# Side-chain swaps in a minibinder against an HPr(Ser) kinase/phosphorylase N-terminal domain-containing protein

The target was the HPr(Ser) kinase/phosphorylase N-terminal domain-containing protein of a Clostridiales bacterium.

Target sequence: MTVNKAINSLSLEIINLTDGDRNIDGGYTGDLLSWVMGKAFYGDAWITIMSNVNILAVSSLLDFSCIILAENVEISDELKAMAAQKGINLLRSEKSSYTLCTELGKLL

Starting binder: QEFLSAAEALERILEAMIKSKLSVEYKLAGLEAIVIYFFFNDEDDLSIEELREFFRKFREKLKKAEEKEEEEEQ

All structures and effects were computed, and none was confirmed by experiment.

## 1. I13M

The swap I13M was predicted to leave the binder as potent as the starting design, which remained the running best. Neither side chain at this helix 1 position made steady contact with the target, so one hydrophobic residue probably just stood in for another.

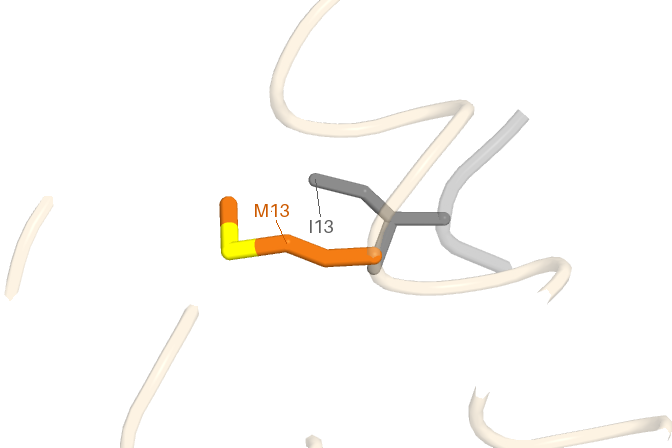
I13M, with no target residue near enough to draw; close-ups show old side chains gray, new ones orange and target residues blue. The close-ups each come from a single predicted structure, whose polar contacts are dashed; the description keeps to bonds found in a majority of the models.

## 2. F39Y and E50D

With F39Y and E50D, predicted affinity held, and the running best stayed. In helix 2, tyrosine kept phenylalanine's packing against target L56, A57, S60 and K86 and added a hydrogen bond to S60, without net benefit in this pairing. Position 50, in helix 3, had no stable target contact before or after.

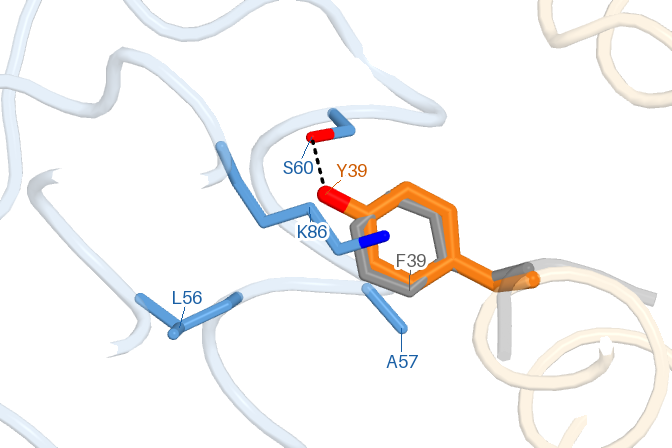
F39Y beside target L56, A57, S60 and K86.

## 3. Y26E and K57A

The Y26E/K57A mutant, set against the running best, was a weaker binder in the model. Neither Y26 in helix 2 nor K57 in helix 3 had steadily touched the target, and the mutant could not be placed reliably, so the contacts left the loss unexplained.

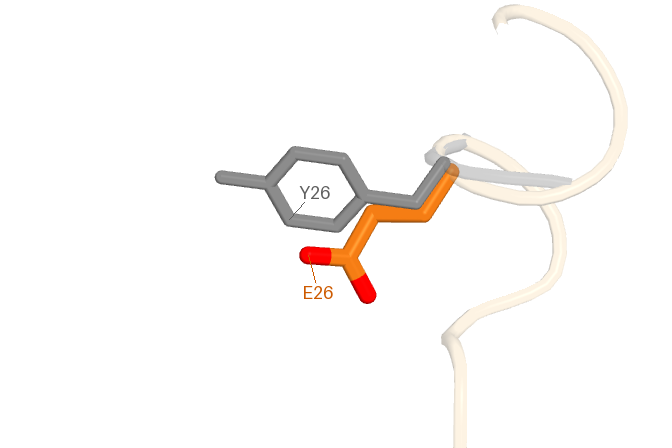
Y26E, with no target residue close enough to show.

## 4. F39L

The F39L mutant's computed affinity appeared lower than that of the running best. Phenylalanine had lain against target L56, A57, S60 and K86, whereas the leucine mutant's binding position was uncertain. A shorter, branched side chain presumably could not cover this patch as the flat ring had.

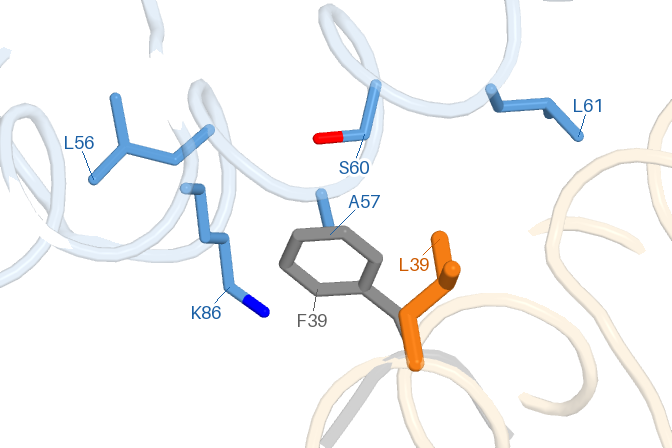
F39L with target L56, A57, S60, L61 and K86.

## 5. A29Q, F39Y and E71A

Together, A29Q, F39Y and E71A yielded a binder predicted to grip the target more firmly, and it became the running best. Y39 again preserved the ring's packing and hydrogen-bonded to target S60. Position 29 in helix 2 only grazed target S34 as either residue, and position 71 in helix 3 made no lasting contact. Since F39Y had also appeared in a neutral mutant, the gain could not be assigned to it alone.

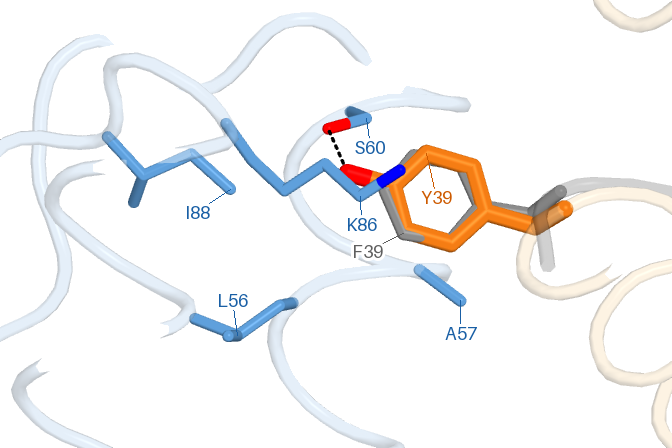
F39Y near target L56, A57, S60, K86 and I88.

## 6. L28M and F55W

L28M and F55W were predicted to render the binder more potent than the running best, and both were carried forward. In helix 2, position 28 shifted its packing from target G38 to M37. In helix 3, tryptophan kept phenylalanine's contacts with target M37 and L61, gave up L62, and hydrogen-bonded to the M37 backbone. Its ring NH offers a donor that phenylalanine lacks, a plausible source of the gain, although neither swap was tested alone. Binder I36 also gained target A57, while binder L31 stopped packing against M37.

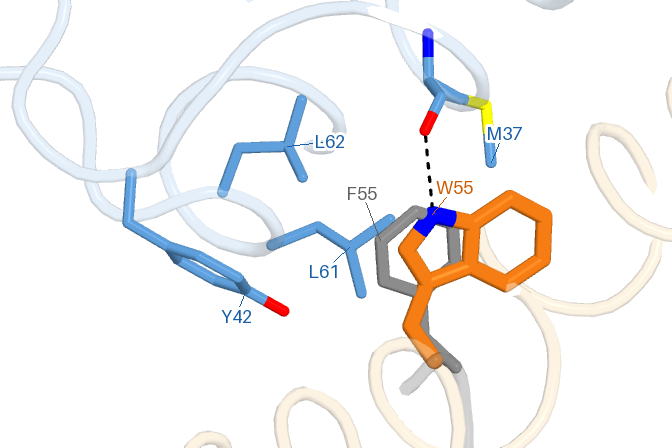
F55W among target M37, Y42, L61 and L62.

## 7. E32F, Y39Q and L51V

As a result of E32F, Y39Q and L51V, predicted affinity fell sharply. Binder E32 in helix 2 had packed against target L33 and M37 and hydrogen-bonded to the S34 backbone, Y39 had bonded to target S60, and L51 in helix 3 had rested on target L61. No dependable complex emerged for the mutant. Losing a polar group, losing a ring or shortening a hydrophobic side chain could each have contributed.

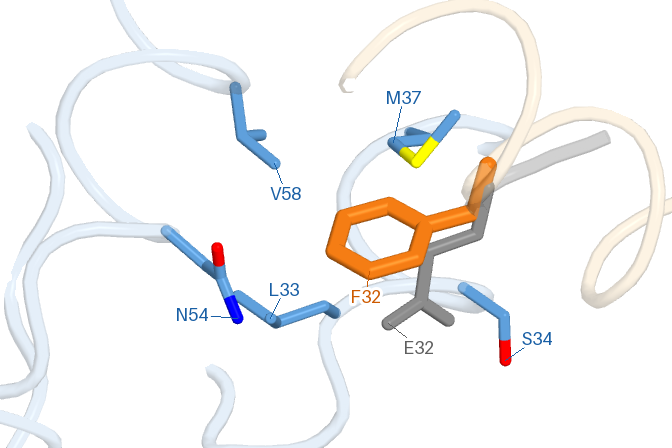
E32F with target L33, S34, M37, N54 and V58.

## 8. R56Q

The R56Q mutant was predicted to be a weaker binder than the running best. Both side chains at this helix 3 position merely brushed target Y42. Elsewhere, binder E32 gained packing against target S34, but binder I36 lost target A57 and binder E43 lost its salt bridge to target K86. The cost of removing the positive charge therefore seemed indirect.

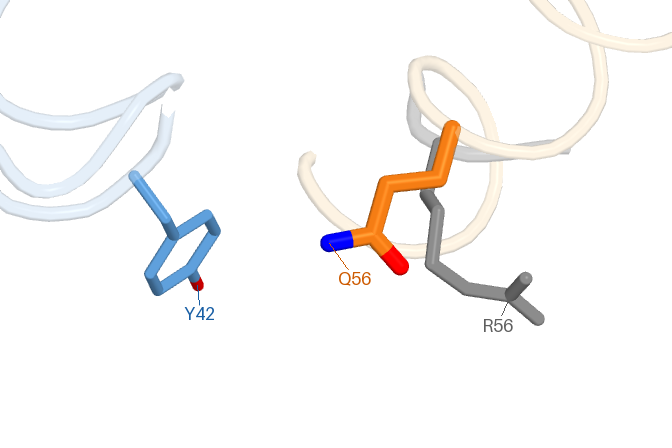
R56Q next to target Y42.

## 9. Y39M, E43D and I48L

The modelled affinity of the Y39M/E43D/I48L mutant was lower than that of the running best. M39 kept target A57 and S60 and reached L61, but lost K86 and the hydrogen bond to S60. In the binder's loop, D43 no longer formed a salt bridge with target K86, perhaps because aspartate is shorter. Position 48 in helix 3 packed against target S60 either way, making the other swaps likelier causes.

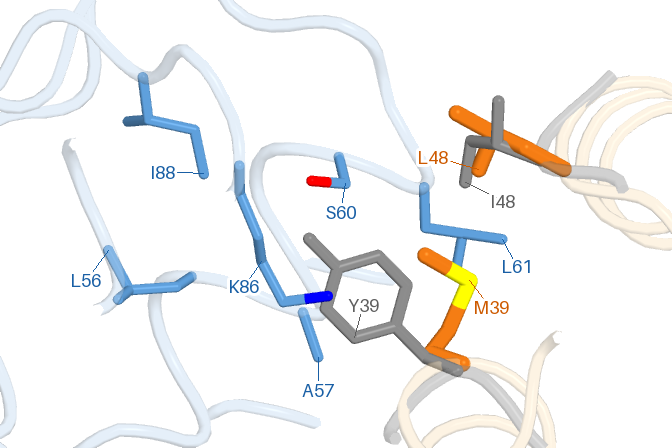
Y39M and I48L with target L56, A57, S60, L61, K86 and I88.

## 10. E25I, Y39H and E43K

E25I, Y39H and E43K yielded a binder expected to grip far less firmly than the running best. In helix 2, I25 packed against target W35, which glutamate had only skimmed, and binder M28 gained target S34. However, H39 kept target A57 and K86 while losing S60 entirely. K43 abolished the salt bridge, putting a positive charge where a negative one had complemented target K86.

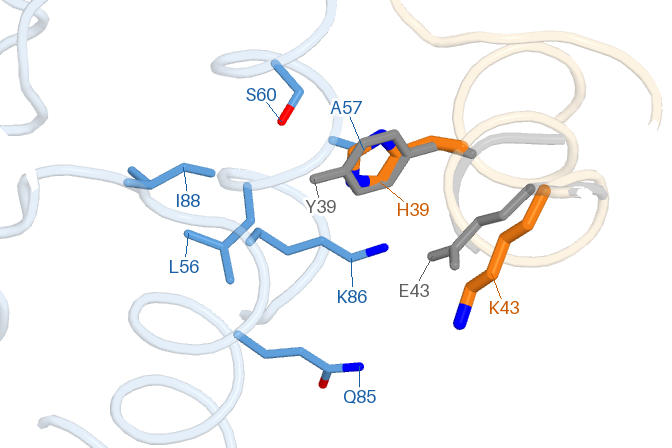
Y39H and E43K with target L56, A57, S60, Q85, K86 and I88.

## 11. Y39H

Y39H alone was predicted to render the binder far less potent than the running best. Histidine packed against target A57 and K86 and hydrogen-bonded to K86, but lost both packing and bonding with S60. Because phenylalanine had served without that bond, histidine's smaller, more polar ring probably mattered more than the missing hydroxyl.

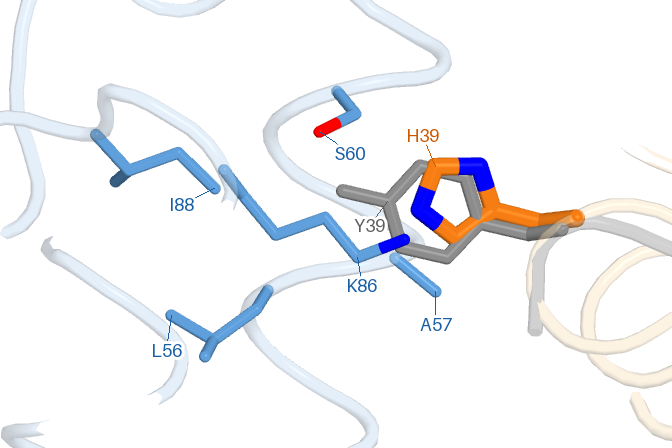
Y39H facing target L56, A57, S60, K86 and I88.

## 12. L51M

With L51M, computed affinity increased, and the mutant became the running best. Both residues packed against target L61, and binder M28 gained contact with target G38. Methionine's longer, flexible side chain may have fitted L61 better, although the contacts did not establish this.

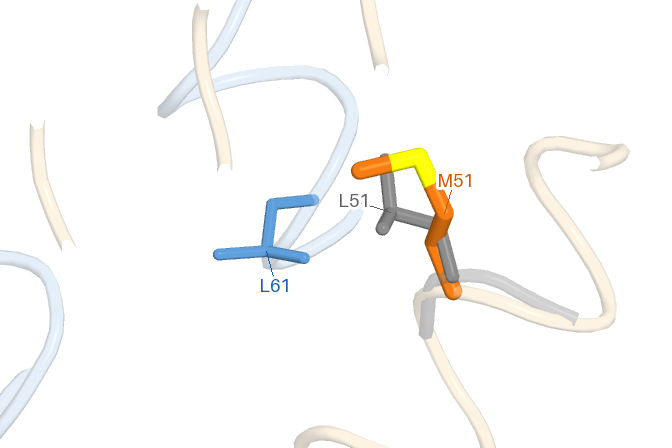
L51M beside target L61.

## 13. E15D and W55F

The E15D/W55F mutant, set against the running best, was a much weaker binder in the model. Position 15 in helix 1 never steadily engaged the target. F55 packed against target M37, L61 and L62 but could not hydrogen-bond to the M37 backbone, the likeliest cause of the loss. Binder L31 regained target M37, while binder M28 lost target G38 and binder F40 lost target K86.

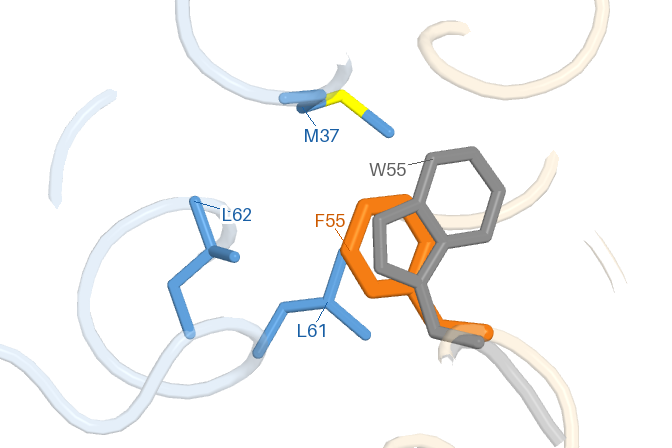
W55F with target M37, L61 and L62.

## 14. L31A and W55F

The L31A/W55F mutant's predicted affinity was far below that of the running best. L31 in helix 2 had only brushed target M37, whereas W55 had packed against it and bonded to its backbone. Both swaps removed hydrophobic bulk near M37, but the mutant's placement was too uncertain to reveal new contacts.

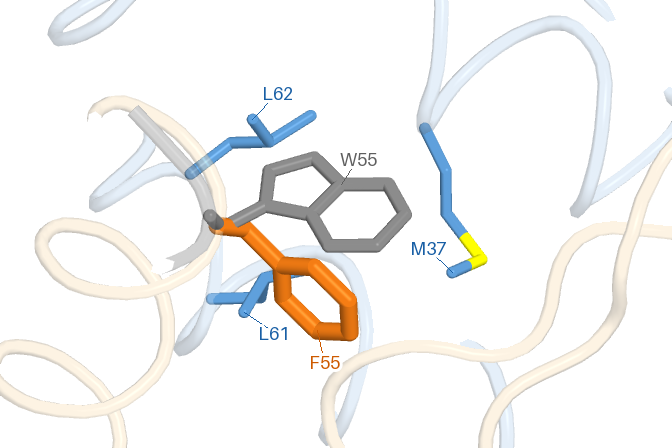
W55F, superposed on the earlier design's pose, with target M37, L61 and L62.

## 15. E25A, L31A and W55F

E25A, L31A and W55F yielded a binder predicted to grip much less firmly than the running best. E25 had made no steady target contact, and removing it did not rescue the other swaps. The complex again could not be modelled reliably.

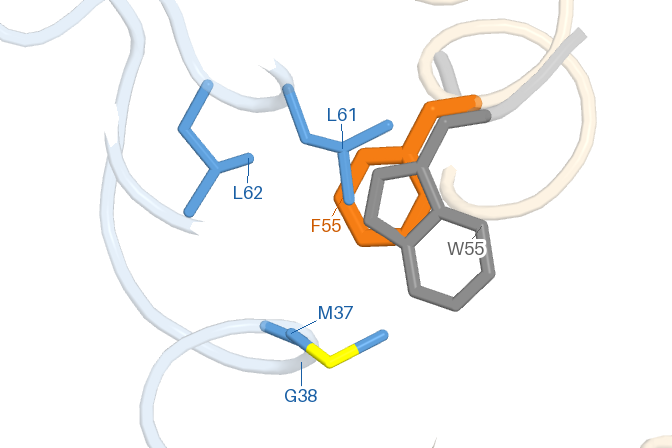
W55F, overlaid on the earlier design's pose, with target M37, G38, L61 and L62.

## 16. L31A

L31A by itself was predicted to leave the binder far less potent than the running best. Although leucine had scarcely touched target M37, the alanine mutant had no trustworthy binding position. L31 may have supported the binder's own helix packing. This swap was damaging enough that the preceding two mutants said little about W55F.

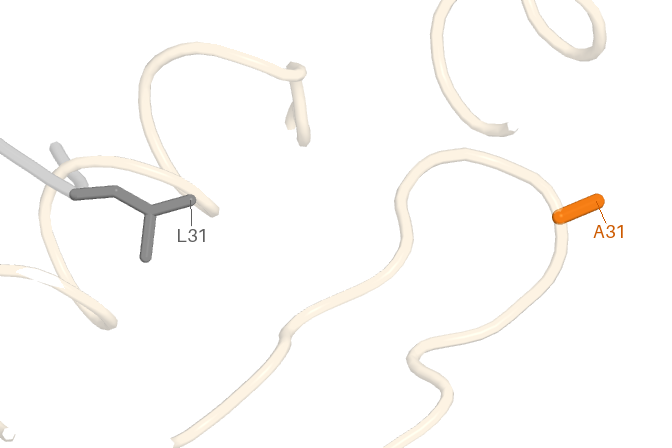
L31A, laid onto the earlier design's pose, with no target residue near enough to draw.

## 17. F3M, L4R and W55F

As a result of F3M, L4R and W55F, predicted affinity decreased steeply. Positions 3 and 4, in the binder's N-terminal loop, had no stable target contacts before or after. F55 again packed against target M37, L61 and L62 without the backbone hydrogen bond. Binder M28 and L31 gained target M37, binder F40 traded target K86 for N54, and binder R59 lost its packing against target G38. The recurring loss implicated W55F, though it was never isolated.

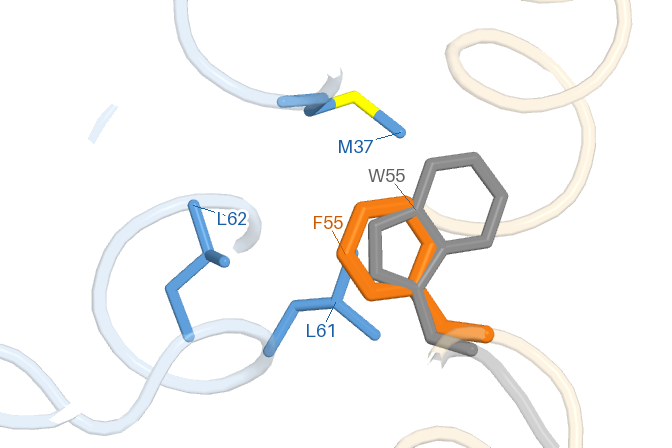
W55F alongside target M37, L61 and L62.

## What the predictions favored

The best design was mutant 12, which carried L28M, A29Q, F39Y, L51M, F55W and E71A. It had a confidently modelled interface and was predicted to bind far better than the starting design.

Final binder: QEFLSAAEALERILEAMIKSKLSVEYKMQGLEAIVIYFYFNDEDDLSIEEMREFWRKFREKLKKAEEKEEAEEQ

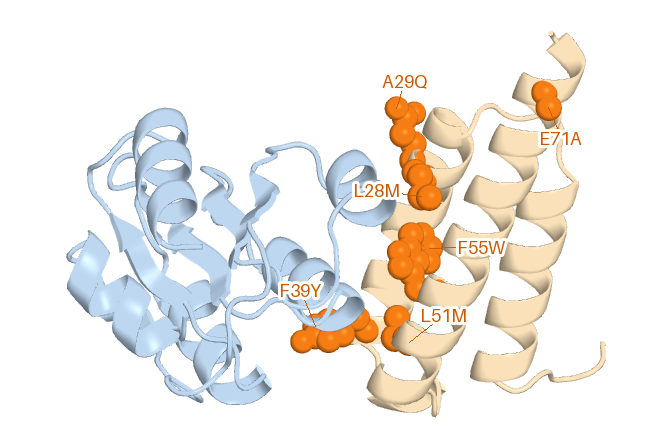
The whole final complex, with the target pale blue, the binder pale orange and side chains that differ from the start as orange spheres.

Binder helices 2 and 3 carried the interface. Around target M37 and L61, the predictions favored hydrophobic side chains: methionine at 51, V35, and tryptophan at 55, which also bonded to the M37 backbone. Nearby, binder M28 lay against target S34 and G38. Position 39 called for a six-membered aromatic ring, tyrosine or phenylalanine, across target L56, A57, S60 and K86.

Other contacts persisted without being tested singly. Binder I36, F40 and I48 packed against target N54, V53 and S60, respectively. Binder E32 bonded to the target backbone at S34, R59 did so at M37, G38 and A40, and R52 bonded to the S60 backbone and paired with target D63.

The predictions argued against leucine or histidine at binder position 39, alanine at 31 and glutamine at 56, the last two despite minimal target contact. On evidence from combined swaps only, they also disfavored returning to phenylalanine at 55, placing methionine or glutamine at 39, and shortening E43 or reversing its charge.